The target is a bacterial acylphosphatase, a small enzyme that hydrolyses acyl phosphates. The site combines the edge of its beta sheet with the face of a neighbouring helix.

Target sequence: MTTAIHCLVRGQVQGVGYRAWCQGEAVTRGLSGWVRNRQSGDVETVLAGPSDIVNEMLAALWSGPAGASVSAVEGTPTEERPRGDFHVRPTV

Starting minibinder, 63 residues: GKKPGDFRFILRPAKVDEEGRKTVEVSFVFRGNVLKEITILIEDSIQIANLLNEFMEEVKAAQ

Here is the predicted structure of the unmutated complex.
């Protein structure tokens, strides 16, 4: 069973290598999607893949790389269906 | 069109339980209103997609 979840990660999450860490974790798990910084200070990500793996990735977002301090993860189902790789997108 | 963004979940850090196990606080939101809040063990967070689906079906049935 597959799912796609759009997430916002809040906290002290920019300038700490979060996007590169997120991409690495997603690639290791075989997930598709993308991650980017928002000008709000949030990290935004879409995670797509088997639902059990997406859920494991959601739990991992709490940790982040060293230096990150996550205060909340907000998620919602999305109809976006990224395929293939996991990309870092430009800040918006 | 479909509005998947009407349903959201919010995960926040929660305290450890009486046995020292880490927990996560989950708020389920429909159209900006928190309708349900639960605390689960962090290892049970692998069920978030299922819990969200159940919440979505409950809200749809109440329409």
């Amino acid at each position: 069973m597959t799912t796609a979840i759009h997430c916002l990660v809040r906290g002290q999450v920019q300038g700490v290598g979060y996007r590169a860490w997120c991409q690495g974790e997603a690639v290791t798990r075989g997930l598709s999607g993308w991650v980017r910084n928002r000008q709000s200070g949030d990290v935004e990500t879409v995670l797509a893949g088997p639902s059990d793996i997406v859920n494991e990735m959601l739990a991992a977002l709490w940790s982040g790389p060293a230096g990150a301090s996550v205060s909340a993860v907000e998620g919602t189902p999305t109809e976006e269906r990224p395929r293939g790789d996991f990309h870092v997108r430009p800040t918006v | 069109g479909k509005k998947p963004g009407d349903f959201r979940f919010i995960l926040r850090p929660a305290k450890v339980d009486e046995e020292g196990r880490k927990t996560v606080e989950v708020s389920f939101v429909f159209r900006g209103n928190v309708l349900k809040e639960i605390t689960i063990l962090i290892e049970d967070s692998i069920q978030i997609a299922n819990l969200l689906n159940e919440f979505m079906e409950e809200v749809k049935a109440a329409q």

All structures and binding changes here are computed predictions, not measurements.

At the start, the binder's first strand pairs with the target's sheet, with binder Phe9 and Leu11 making backbone hydrogen bonds to target Gly75 and Val73. Binder Leu11, Pro13 and Val24 gather around target Trp62. Each variant is built on the current lead and compared with it.

F7I/F9I is predicted to be deleterious. Binder Phe7 has a backbone hydrogen bond to target Thr76, and Phe9 rests against target Ile5, Leu58 and Gly75. The variant cannot be placed reliably. Isoleucine may fill space less well than a ring, but either replacement could be responsible.

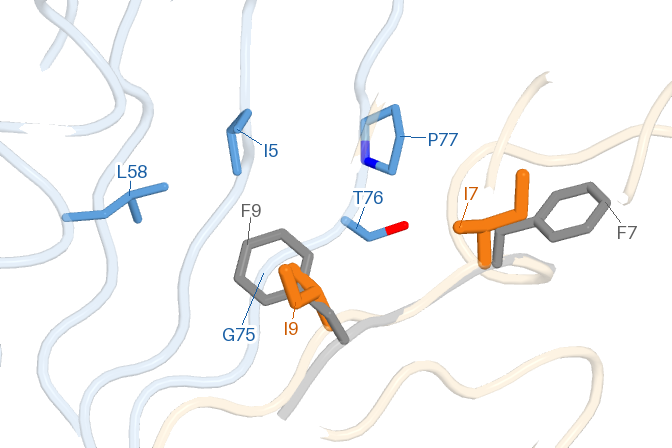
F7I/F9I near target Ile5, Leu58, Gly75 and Thr76, with old side chains gray, new ones orange and target residues blue. Here and below, any dashes link polar atoms that lie close in one sampled model; the description keeps to bonds found in a majority of the models.

L11F/A49I reduces predicted binding. Binder Leu11 sits against target Trp62 and Val73, while Ala49 only grazes target Asn55. Both replacements add bulk, so crowding is plausible, though there is no dependable structure to check.

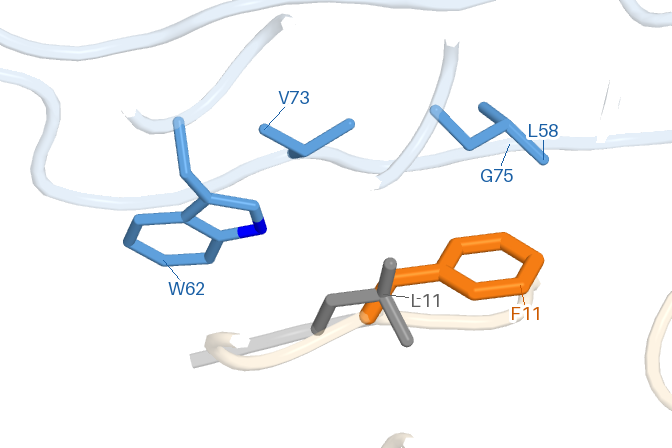
L11F beside target Leu58, Trp62 and Val73.

F9Y alone is predicted to be deleterious. It adds just a hydroxyl, yet the binding mode becomes uncertain. Target Ile5 and Leu58 offer a greasy surface, where a polar group would probably shed water without finding a hydrogen-bond partner.

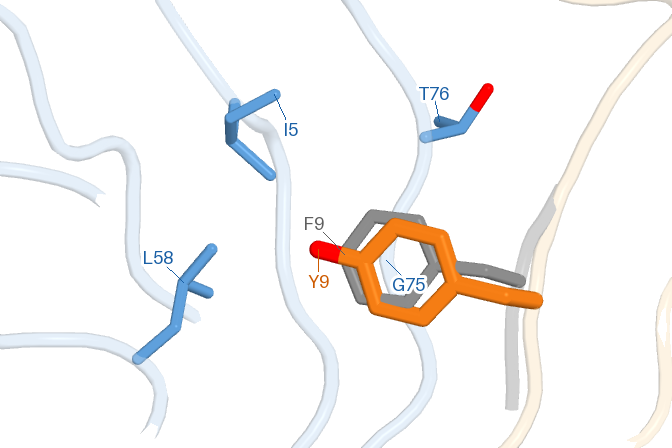
F9Y with target Ile5, Leu58 and Gly75.

With R8L/R12I, predicted binding is reduced. Leucine cannot keep binder Arg8's salt bridge to target Glu74, while binder Arg12 only skims target Trp62, Ser71 and Ala72. Losing the charge pair is a reasonable guess at the cause, but the variant's geometry is unresolved.

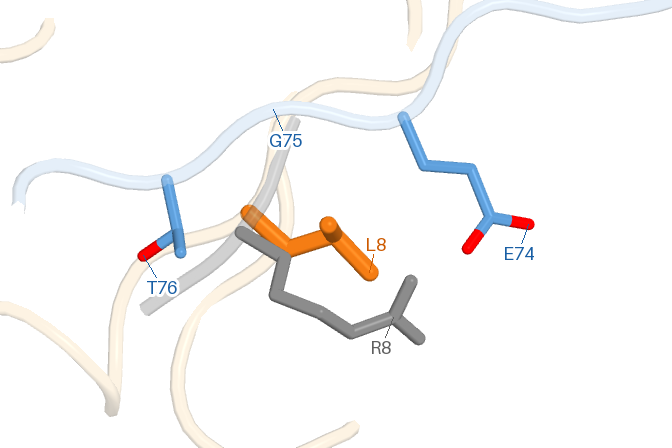
R8L next to target Glu74, Gly75 and Thr76.

R8K/A49V greatly improves predicted binding and becomes the current lead. Binder Lys8 preserves the salt bridge to target Glu74. Where alanine hardly reached, Val49 presses against target Asn55 and makes a backbone hydrogen bond to it. Binder Ile48 gains its own backbone bond to Asn55, plus contact with target Leu58. This suggests that the start of the binder's helix seats better, although neither replacement is tested alone.

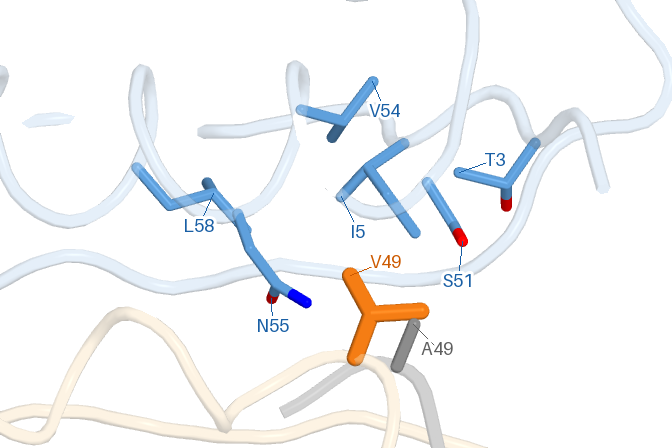
A49V among target Ile5, Val54, Asn55 and Leu58.

L52W is predicted to be strongly deleterious. Both leucine and tryptophan at this binder helix position lie against target Pro77, so the contacts do not explain the drop. The indole may simply be too large.

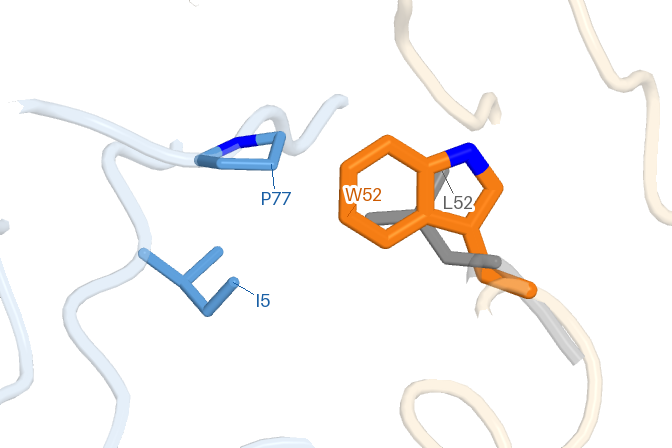
L52W beside target Ile5 and Pro77.

I42E is predicted to be beneficial and is carried forward. Ile42, in a binder loop, has no lasting contact with the target, whereas Glu42 both leans on target Trp62 and hydrogen-bonds to it. Glutamate likely suits this spot because its methylenes can touch the ring while its carboxylate accepts a bond from the indole NH.

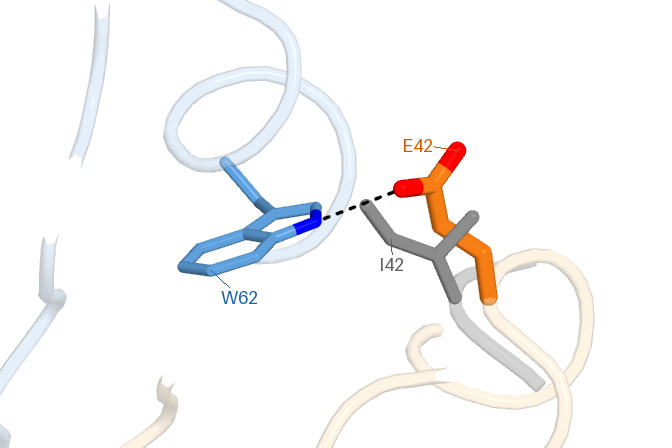
I42E with target Trp62.

G5Y/R12V lowers predicted binding. Before and after, binder position 5 only brushes target Thr76 and Pro77, and position 12 stays at the fringe of target Trp62, Ser71 and Ala72. The contacts offer no explanation.

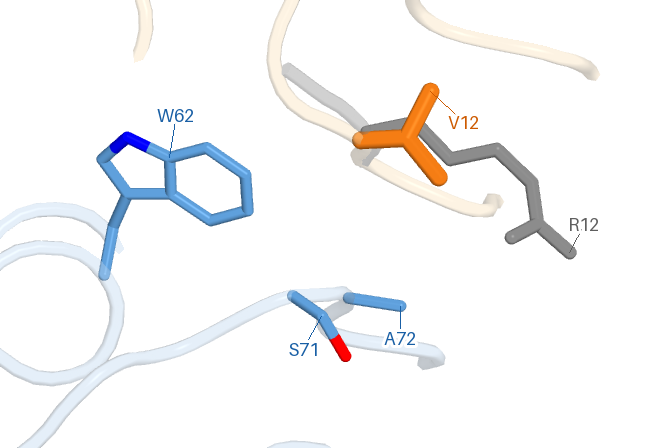
R12V near target Trp62, Ser71 and Ala72.

Predicted binding falls sharply with I46Y/L52D. In the current lead, binder Ile46 makes a backbone hydrogen bond to target Asn55, and Leu52 covers target Pro77. No trustworthy complex emerges for the variant. Aspartate seems a poor match for proline's nonpolar ring, though the tyrosine may also disturb its loop.

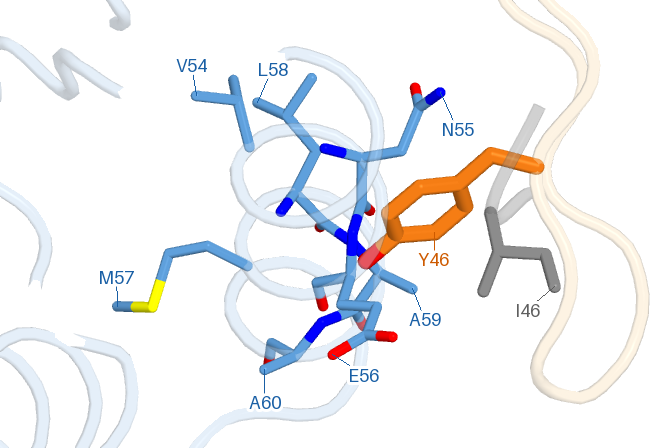
I46Y, overlaid on the earlier design's pose, near target Asn55, Leu58 and Ala59.

V24I improves predicted binding and joins the current lead. This residue on the binder's second strand touches target Trp62 in both forms, and the extra carbon may make the fit snugger. Binder Ser45 also regains a contact with target Ala59 that disappeared with I42E.

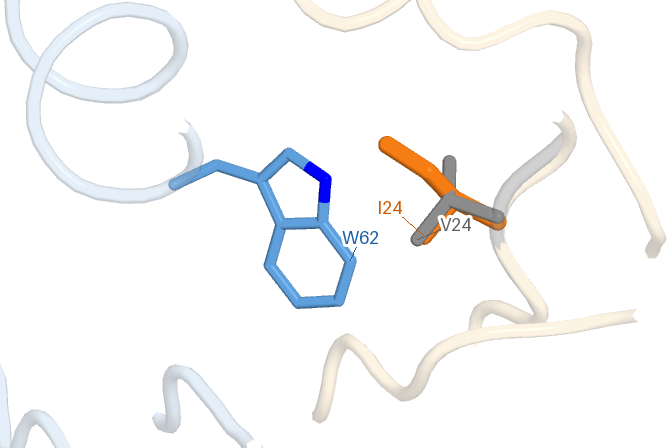
V24I beside target Trp62.

P4E is predicted to be neutral and is not kept. Binder Pro4 contacts target Pro77 and Glu79 and has a backbone hydrogen bond to Thr76. Glu4 keeps the Pro77 contact, loses the bond and brings a negative charge near Glu79. This loop apparently tolerates such changes.

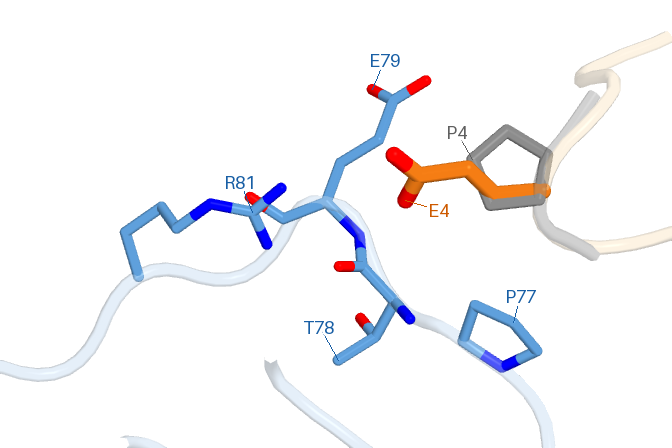
P4E with target Pro77, Thr78 and Glu79.

F9Y, now made on the current lead, greatly reduces predicted binding. Binder Tyr9 stays paired with target Gly75 but loses phenylalanine's contacts with target Ile5 and Leu58. Binder Ile46 and Ile48 lose their backbone bonds to target Asn55, and Ser45 leaves target Ala59, although binder Asn53 gains a bond to Asn55. Accommodating the hydroxyl appears to unsettle the neighbouring interface.

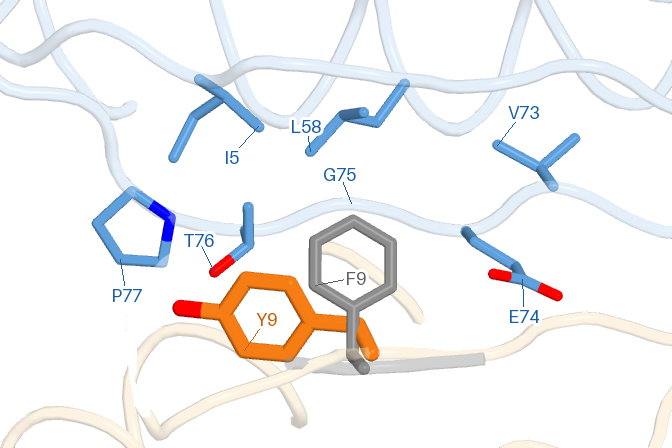
F9Y among target Ile5, Leu58, Val73 and Gly75.

K2I/S45L is predicted to be beneficial, and both replacements are kept. Binder position 2 has no stable target contact either way. Leu45 retains serine's contact with target Ala59 and also reaches Trp62, making it the likelier contributor, though it is not isolated. Elsewhere, binder Lys8 adds packing against target Glu74, while binder Pro4 loses its bond to Thr76, and Phe9 and Pro13 lose touch with target Ile5 and Ser71, respectively.

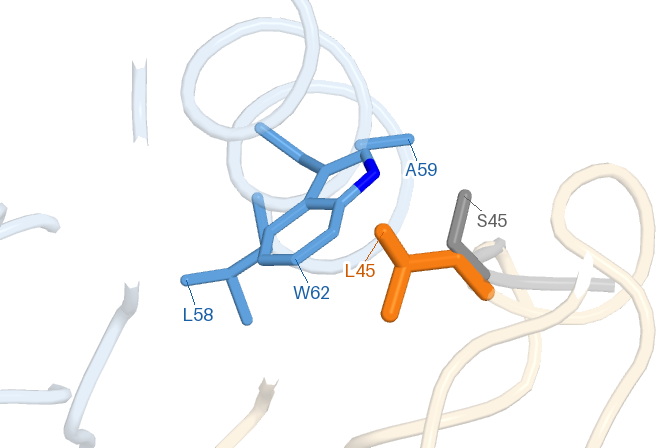
S45L next to target Leu58, Ala59 and Trp62.

V49E leaves predicted binding essentially unchanged, so valine stays. Binder Glu49 keeps valine's interactions with target Asn55, adds hydrogen bonds to target Thr3 and Ser51, and lies against Thr3 and Ile5. However, binder Ile48 loses its bond to Asn55. That loss and the cost of desolvating a charge may cancel the gains.

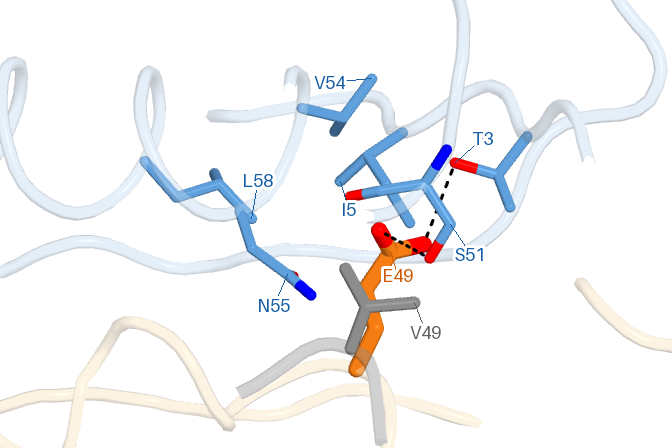
V49E among target Thr3, Ile5, Ser51 and Asn55.

G5E is predicted to be neutral and is set aside. Binder Gly5 scarcely meets target Thr76 and Pro77, while Glu5 sits near the like charge of target Glu79. As at position 4, water may screen the repulsion.

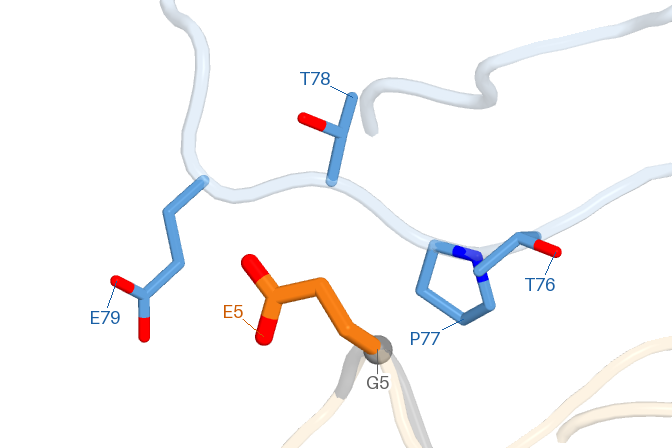
G5E near target Thr76, Pro77 and Glu79.

R12V/M56V is predicted to be highly deleterious. Binder Arg12 is marginal to the interface, as is Met56 near target Pro77, so their contacts do not explain why the variant has no reliable placement. Effects on the binder's own fold are possible, since valine is a poorer helix former than methionine.

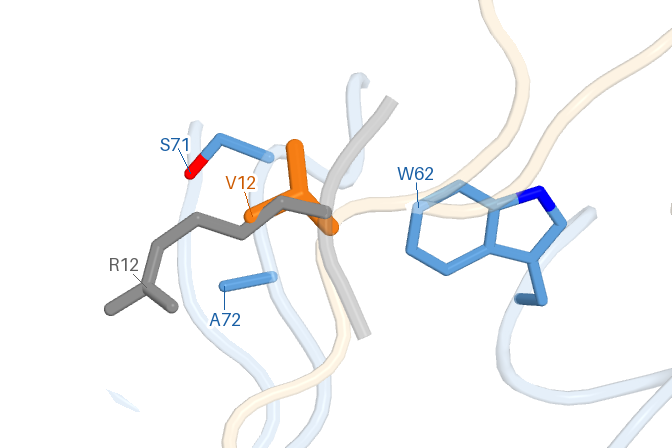
R12V, overlaid on the earlier design's pose, with target Trp62, Ser71 and Ala72.

The best design overall carries K2I/R8K/V24I/I42E/S45L/A49V, and its predicted binding is far better than the start's, with a confidently modelled interface.

Final sequence: GIKPGDFKFILRPAKVDEEGRKTIEVSFVFRGNVLKEITILEEDLIQIVNLLNEFMEEVKAAQ

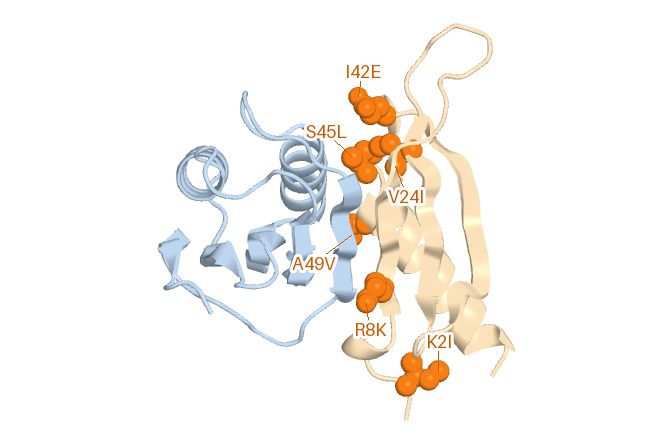
The whole final complex, with the target pale blue, the binder pale orange and side chains that differ from the start as orange spheres.

The predictions favor a binder strand paired with target Val73 and Gly75, carrying phenylalanine at position 9 against target Leu58, leucine at 11, and a positive residue at 8 for target Glu74. They reward surrounding target Trp62 with nonpolar side chains (binder Leu11, Pro13, Ile24 and Leu45) and a hydrogen-bond acceptor, Glu42. They also favor backbone bonds from binder positions 46, 48 and 49 to target Asn55, with valine or glutamate at 49, and leucine at 52 against target Pro77.

Binder positions 4 and 5 each tolerate glutamate without predicted gain. The clearest things to avoid are tyrosine at 9 and tryptophan at 52. Aspartate at 52 and hydrophobic replacements of binder Arg12 also look unfavorable, though that evidence comes only from paired replacements.